Designing a nanobody against FliW

The target is flagellar assembly factor FliW from Chloroflexota.

Target sequence: MQRCDDPTVTLPAKEPSAMPNQLLERSLELTFPEGLVGYPEWSRFILEELPDGGPVAMLQSQDVEEISFLVTVPRLVCPSYAFDTPASVRQLLGLSAGQDPAALCMLVVRQDPLVITANLLGPLLYNPATGLAYQLVLSSSTYSAQHPVVPRGPGSRGD

Starting nanobody: QVQLQESGGGLVQPGGSLRLSCAASGSVSSINAVGWYRQAPGKQREPVAISLSERLTVYAEPVKGRFTISRDNAQNKVYLQMNSLKPEDTAVYYCWLLDSSSSRDSWGQGTQVTVSS

Computed backbone of the complex, before any changes:
Amino acid sequence: MQRCDDPTVTLPAKEPSAMPNQLLERSLELTFPEGLVGYPEWSRFILEELPDGGPVAMLQSQDVEEISFLVTVPRLVCPSYAFDTPASVRQLLGLSAGQDPAALCMLVVRQDPLVITANLLGPLLYNPATGLAYQLVLSSSTYSAQHPVVPRGPGSRGD
Amino acid sequence: QVQLQESGGGLVQPGGSLRLSCAASGSVSSINAVGWYRQAPGKQREPVAISLSERLTVYAEPVKGRFTISRDNAQNKVYLQMNSLKPEDTAVYYCWLLDSSSSRDSWGQGTQVTVSS
Repeated sequence: MQRCDDPTVTLPAKEPSAMPNQLLERSLELTFPEGLVGYPEWSRFILEELPDGGPVAMLQSQDVEEISFLVTVPRLVCPSYAFDTPASVRQLLGLSAGQDPAALCMLVVRQDPLVITANLLGPLLYNPATGLAYQLVLSSSTYSAQHPVVPRGPGSRGD
Repeated sequence: QVQLQESGGGLVQPGGSLRLSCAASGSVSSINAVGWYRQAPGKQREPVAISLSERLTVYAEPVKGRFTISRDNAQNKVYLQMNSLKPEDTAVYYCWLLDSSSSRDSWGQGTQVTVSS
């Protein structure tokens, strides 16, 4: 399992400052009442807000301090990304009629060779207003759990 | 679409250093992902250093601690500082940019790095 505290992942040094270093108003608590797929006990997370224009954020577990995930907005890596959200999931998230959930996908960084992939098969859906979240598996789709974020070579076909 | 041109490659002895530069014809902004790939003879092109955002950089294990990616968004340039070079670093190095607003990527034509032995 790829972890965000893997020493191959480099984060910028934190700038010295008493006020901005707290970042208390820039994160969102997410609760996954059913946990993550395969990990039902991992239900509480903090999402560090995505920077304006930045493609990557951190999803930090509040249940297991050592566990965190890199996430991104799926359409930034797959512009045609689309799926229907089941009615039961919409109700679980507390969505209003016609409201779409926000979506994230997990990134996995592997070494030897360096590969960065996005899990487009299992997006994380959430409602910013309620903080409720759900990992939906798109089992009827052709989306990949290992969609390349960085290309393997020039000239991706059908781009 | 952004056009990319690499420079700074060459022949260097083991233990030496080189700095690669990549000039972009369009805007490079803090939201773009940028990176360097390399392709050795008979091998597949592989990522070497990827800056996923201005705050997040990932390096391939064989180059970690020796190579540093950086960017100058004001001048639309991306750099790769390569120190402690080894013969196994010999490859054509390619600049890559993903424009996050359009989800389109661009590649340079490549620059040859040869570490002699």

Every structure and binding outcome here comes from computational prediction rather than measurement.

1. The first replacement is Asp105 to Asn in the binder's CDR3, where the aspartate only grazes target Pro151. This mutant is predicted to bind far worse than the starting nanobody, which remains the working design. It cannot be placed reliably on the target. A negative charge is lost, but so faint a contact doesn't explain the drop.

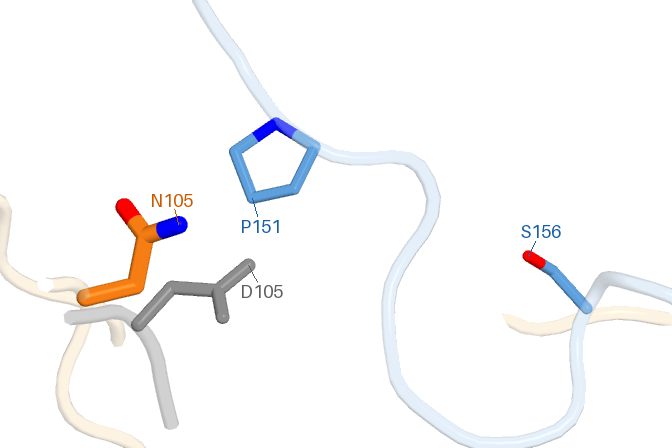
Asp105 to Asn, with the old side chain in gray, the new one in orange, and target Pro151 and Ser156 in blue. Only one of the repeated predictions is pictured each time, with dashes for its possible hydrogen bonds; the text goes by what most predictions agree on, which may be fewer bonds.

2. Next come Ile31 to Val in CDR1 and Ile50 to Val in CDR2. Ile31 brushes target Pro55, while Ile50 rests against target Ile116 and Val150. The modelled complex is about as tight as before, and neither replacement is kept. In a shifted pose, Val31 meets target Gly54 and Pro55, while Val50 keeps Ile116 but loses Val150, so gains and losses may cancel.

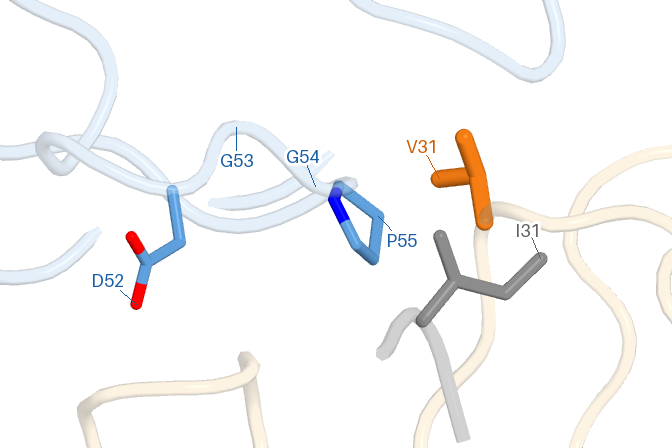
Ile31 to Val beside target Asp52, Gly53, Gly54 and Pro55.

3. Leu52 to Tyr and Val58 to Thr change CDR2 residues that touch target Ile116 and Leu114, respectively. The predicted interaction is greatly weakened, and no trustworthy pose emerges. Tyrosine may be too bulky for this hydrophobic patch, or threonine may suit it poorly, but the pair cannot separate these effects.

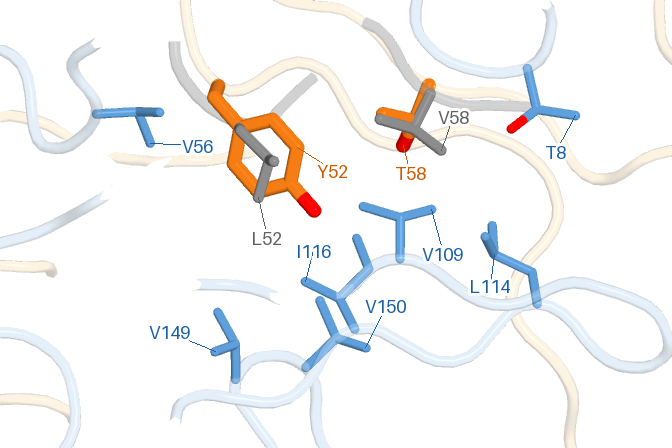
Leu52 to Tyr and Val58 to Thr, laid onto the earlier pose near target Val56, Val109, Leu114 and Ile116.

4. This mutant pairs Thr57 to Tyr in CDR2 with Ser103 to Ile in CDR3. Thr57 has no lasting contact, and Ser103 lies against target Pro79. Predicted binding roughly matches the working design, which stays unchanged. The pose shifts, but Tyr57 finds no steady partner and Ile103 still meets Pro79, so the extra bulk apparently adds little.

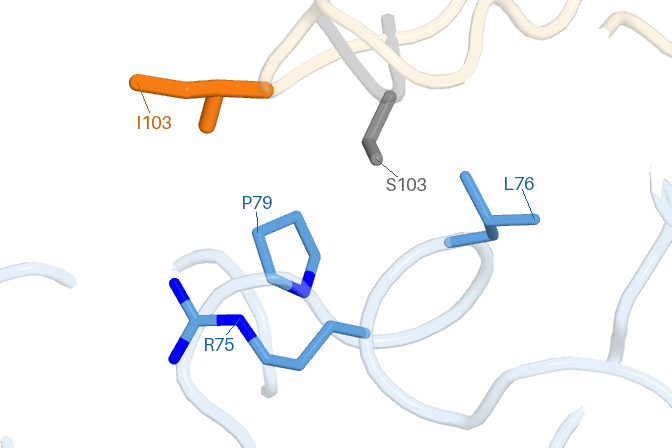
Ser103 to Ile beside target Arg75, Leu76 and Pro79.

5. Leu56 to Asn and Val58 to Asn make CDR2 more polar. Leu56 touches target Val56 and Leu70, and Val58 touches target Leu114. The complex is predicted to be tighter, and this becomes the working design. Asn56 keeps Leu70, and Asn58 moves to target Val109. Binder Leu98 gains target Leu76 and binder Glu61 gains target Asp112, while hydrogen bonds to target Gln111 disappear. Asparagine is no obvious match for hydrophobic partners, so the pair may help by letting other residues settle better.

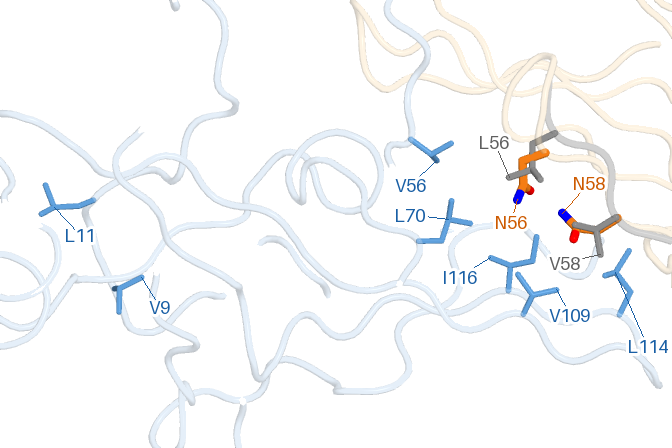
Leu56 to Asn and Val58 to Asn near target Val56, Leu70, Val109 and Leu114.

6. Leu52 to Val shortens a CDR2 side chain that now sits against target Val56 and Ile116. The computed interaction is much weaker, with no dependable pose. Valine is still hydrophobic, so the likely problem is shape: it branches nearer the backbone and may not reach both partners.

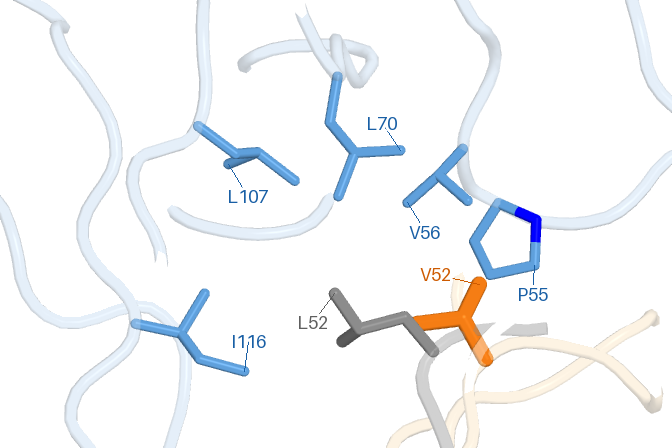
Leu52 to Val, laid onto the earlier pose near target Val56, Leu70, Leu107 and Ile116.

7. Asp105 to Asn returns, now with Asn56 and Asn58 in the binder. The aspartate still only skims target Pro151. This mutant underperforms the working design in predicted binding. It docks differently, with Asn105 hydrogen bonding to target Ser68 and the backbone of target Glu65 and Glu66. Those bonds belong to another pose and presumably don't make up for leaving the earlier one.

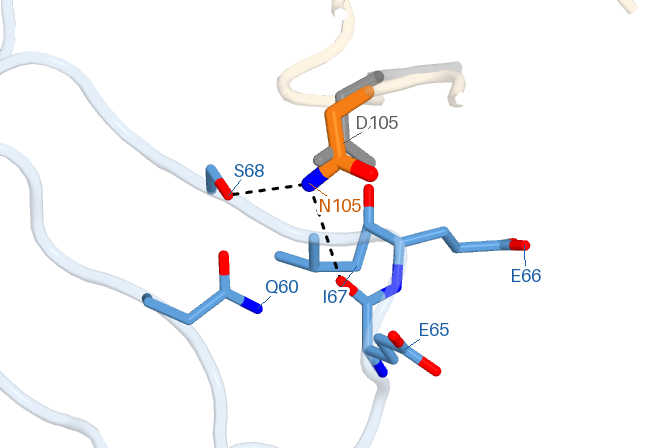
Asp105 to Asn near target Glu65, Glu66 and Ser68, with the old binder laid onto the new pose.

8. Leu52 to Gly removes the CDR2 side chain that spans target Val56 and Ile116. The complex is predicted to be far looser, and its geometry is uncertain. Glycine probably leaves a gap and makes the loop more flexible. Together with the valine and tyrosine mutants, this suggests that the site favors leucine's particular size and shape.

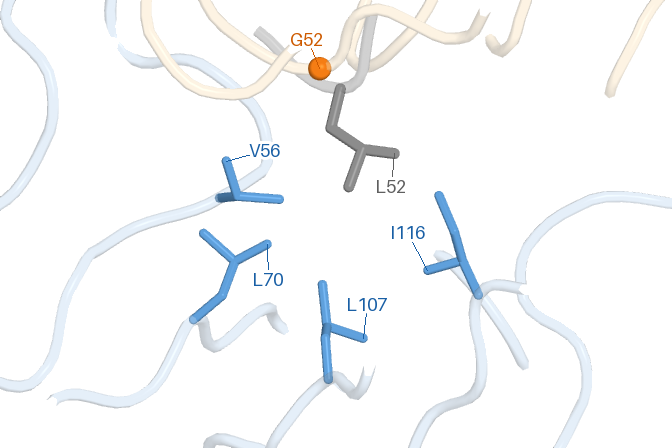
Leu52 to Gly, laid onto the earlier pose near target Val56, Leu70, Leu107 and Ile116.

9. Arg55 to Gly changes a CDR2 residue in light contact with target Leu50 and Pro51. The predicted interaction is weakened, so the arginine stays. Gly55 has no steady partner, although binder Trp107 picks up target Gly153 and Pro154. Added loop flexibility is a possible cost in this background, but the contacts give no clear explanation.

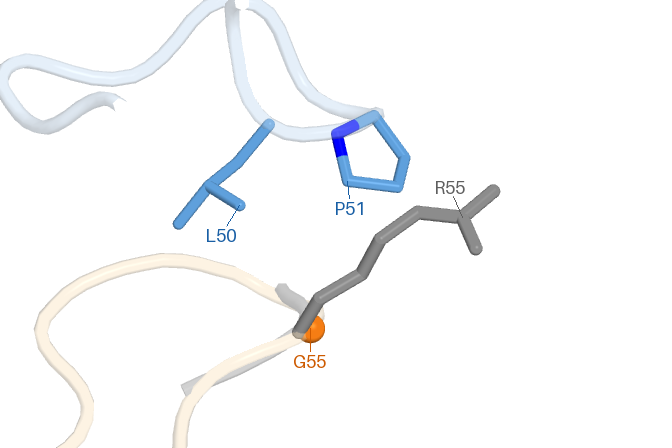
Arg55 to Gly beside target Leu50 and Pro51.

10. Ile31 to Gly in CDR1 comes with Asn56 to Leu, a reversion in CDR2. Ile31 now lies along target Gly53, Gly54 and Pro55, and Asn56 touches target Leu70. Predicted binding falls far below that of the working design. Gly31 hardly reaches the target loop, while Leu56 meets target Leu50 and Val56 instead of Leu70. Uncovering the loop could be costly, but the reversion may contribute too.

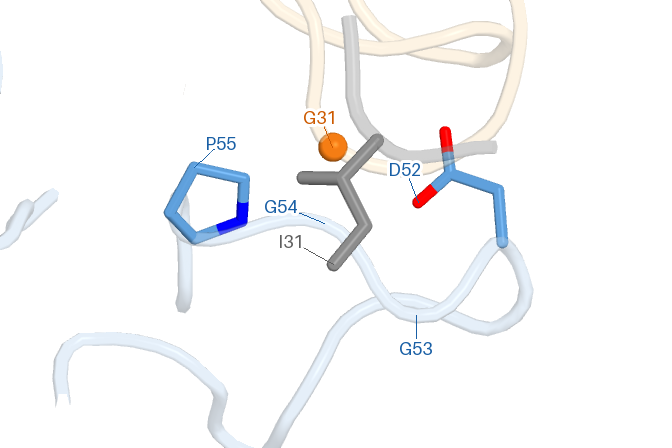
Ile31 to Gly beside target Asp52, Gly53, Gly54 and Pro55.

11. Ala33 to Met lengthens a CDR1 side chain that only just reaches target Pro55. The modelled complex is tighter, and Met33 joins the working design. Methionine rests against Pro55, and the backbone of binder Arg55 gains a hydrogen bond to target Asp52. The flexible, nonpolar chain probably fills space beside the proline ring that alanine leaves empty.

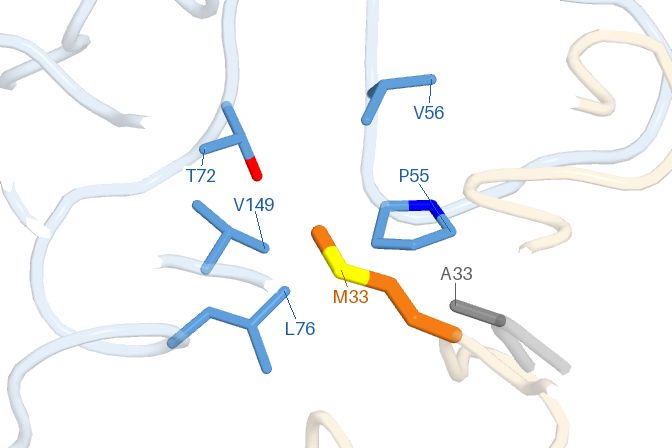
Ala33 to Met near target Pro55, Val56, Thr72 and Leu76.

12. Glu54 to Val and Arg55 to Gly remove adjacent charges from CDR2. Both old residues touch target Asp52 and hydrogen bond to it through their backbones, with Glu54 bringing a like charge close. The predicted interaction is roughly preserved, and neither replacement is kept. Val54 retains the contact and backbone bond, Gly55 disengages, and binder Met33 loses target Pro55. Relief of charge repulsion may offset the cost seen with Gly55 alone.

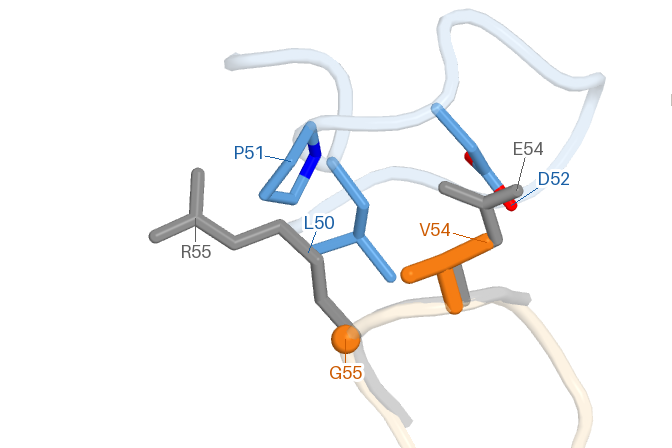
Glu54 to Val and Arg55 to Gly beside target Leu50, Pro51 and Asp52.

13. Asn58 to Thr in CDR2 accompanies Ser103 to Glu in CDR3. Asn58 touches target Val109, while Ser103 now hydrogen bonds to the backbone of target Arg75 and contacts target Leu76 and Pro79. This mutant is expected to bind far worse than the working design. Thr58 reaches target Val109 and Leu114, but Glu103 keeps only a glancing contact with Pro79. Losing hold of that target helix is a plausible cause, though neither replacement is tested alone.

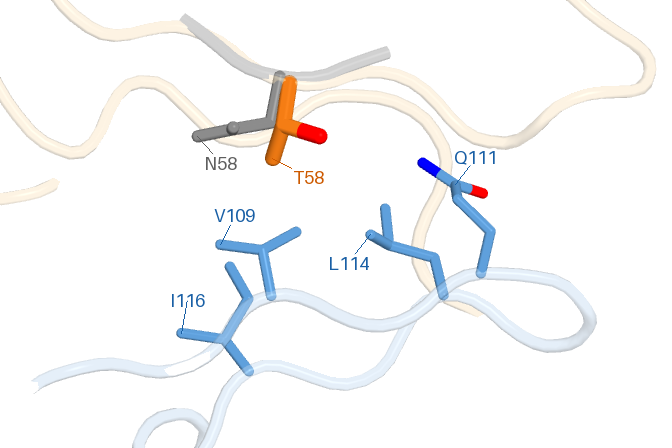
Asn58 to Thr near target Val109, Gln111, Leu114 and Ile116.

14. Arg55 to Tyr and Ser103 to Phe introduce aromatic rings. Arg55 engages target Asp52, and Ser103 engages target Arg75, Leu76 and Pro79. The computed complex is about as tight as that of the working design, which is retained. Tyr55 moves to target Pro51, and Phe103 lies against Arg75 and Leu76. Ring contacts may compensate for the hydrogen bonds lost at both positions.

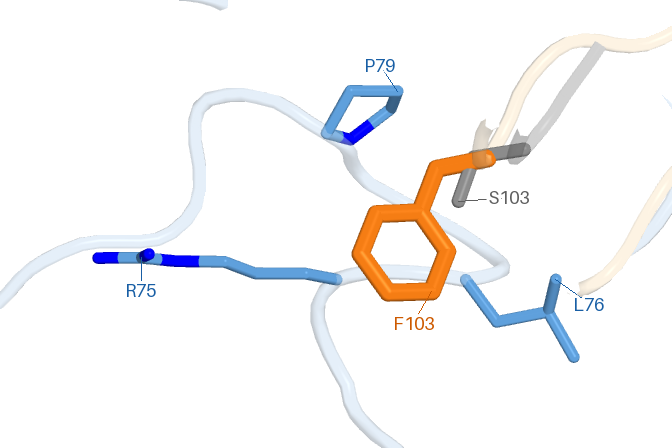
Ser103 to Phe beside target Arg75, Leu76 and Pro79.

15. Trp96 to Tyr changes a CDR3 residue resting on target Pro151. The modelled interaction keeps about the same strength, and Trp96 stays. Tyrosine touches both Val150 and Pro151 of the target, suggesting that a smaller aromatic ring can do the same job.

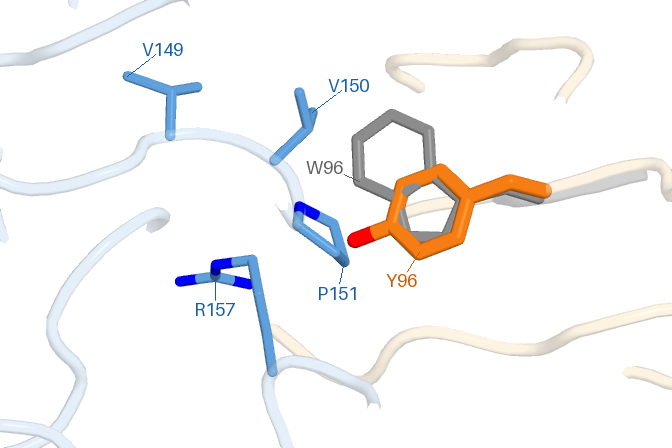
Trp96 to Tyr near target Val149, Val150, Pro151 and Arg157.

16. Ile50 to Trp and Ser103 to Trp enlarge residues in CDR2 and CDR3. Ile50 contacts target Ile116 and Val150, and Ser103 contacts target Arg75, Leu76 and Pro79. This mutant falls far short of the working design in predicted binding, with no convincing pose. Since position 103 accepts isoleucine and phenylalanine in other pairs, crowding at 50 seems the likelier cause, though Trp103 could also be too large.

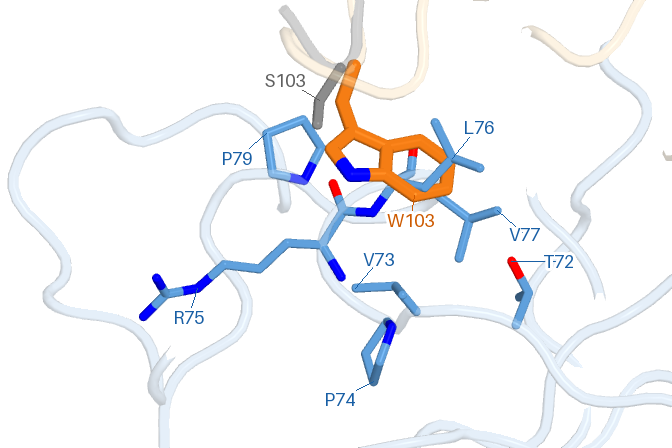
Ser103 to Trp, laid onto the earlier pose near target Arg75, Leu76, Val77 and Pro79.

17. Arg104 to Glu is combined with Asp105 to Asn in CDR3. Arg104 has no steady partner, while Asp105 now forms a salt bridge with target Arg157. The complex is predicted to be tighter, and both replacements enter the working design. Glu104 makes no lasting contact, and Asn105 trades the salt bridge for contact with target Pro151. Binder Ile50 gains target Leu114, and the backbone of binder Tyr59 again hydrogen bonds to target Gln111. Asn105 alone weakens predicted binding in earlier backgrounds, so context seems to matter. Glu104 may restore a useful negative charge to the loop, but Met33 is also new since those mutants.

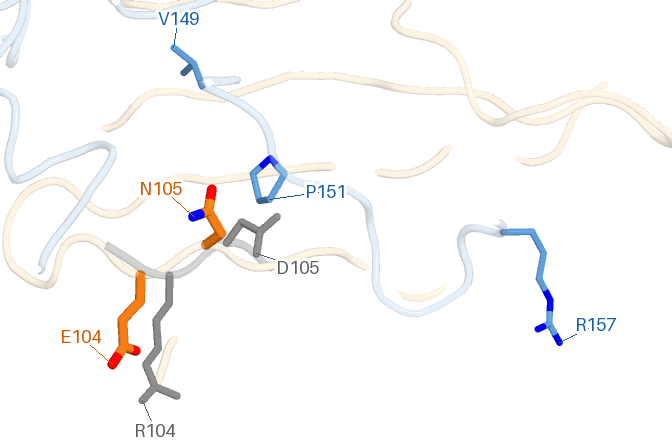
Arg104 to Glu and Asp105 to Asn near target Val149, Pro151 and Arg157.

18. Leu98 to Pro changes a CDR3 residue that leans on target Leu76. The predicted interaction is greatly weakened, so the leucine stays. Pro98 still touches Leu76, but binder Ser103 loses both that residue and its hydrogen bond to target Arg75. Proline restricts the backbone and lacks an amide hydrogen, so it probably distorts the loop.

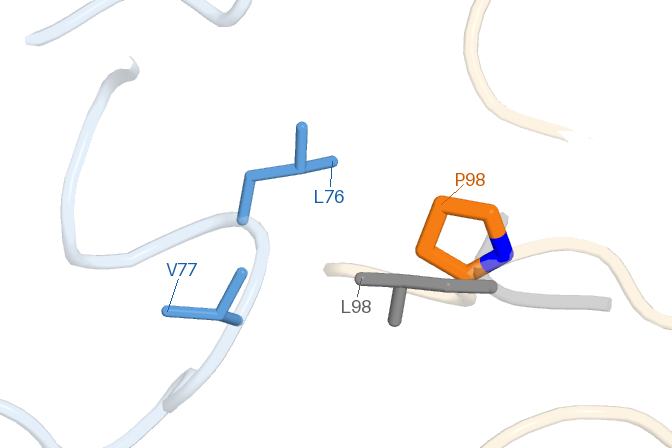
Leu98 to Pro beside target Leu76 and Val77.

The best design is mutant 17, which carries Ala33 to Met, Leu56 to Asn, Val58 to Asn, Arg104 to Glu and Asp105 to Asn. It is predicted to bind far better than the starting nanobody, and its interface is modelled with confidence.

Final nanobody: QVQLQESGGGLVQPGGSLRLSCAASGSVSSINMVGWYRQAPGKQREPVAISLSERNTNYAEPVKGRFTISRDNAQNKVYLQMNSLKPEDTAVYYCWLLDSSSSENSWGQGTQVTVSS

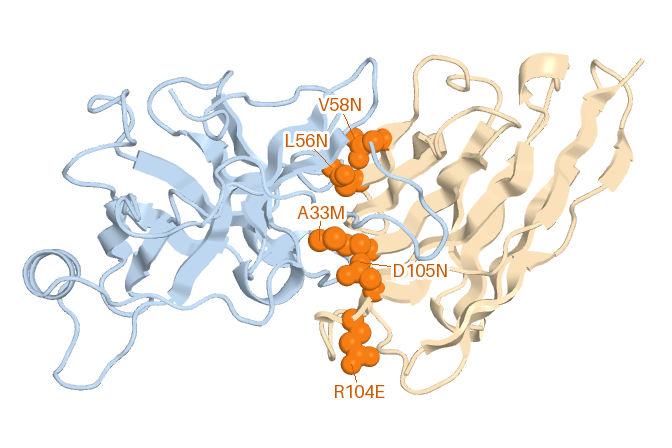
The final complex, with the target in pale blue, the binder in pale orange and side chains that differ from the start as orange spheres.

Against FliW, the predictions favor a largely nonpolar binding face with closely fitted side chains. Medium aliphatic residues at binder positions 50 and 52 cover target Leu114 and Ile116, with leucine preferred at 52. Binder Ile31 and Met33 supply nonpolar bulk against the target loop around Pro55. The binder's aromatic Tyr37, Trp96 and Trp107 meet the target stretch from Val150 to Pro154, and tyrosine also serves at 96. Binder Leu98 and Ser103 hold the target helix at Arg75 and Leu76, where position 103 can offer either a hydrogen bond or a hydrophobic contact.

The predictions also favor binder Asn56 with Asn58, and Glu104 with Asn105, each supported only as a pair. They argue against shrinking binder Leu52, putting proline at 98, or introducing Gly55 or Asn105 alone. Binder Gly31, Trp50, Tyr52, Thr58, Glu103 and Trp103 also deserve caution, though the evidence against each comes only from paired replacements.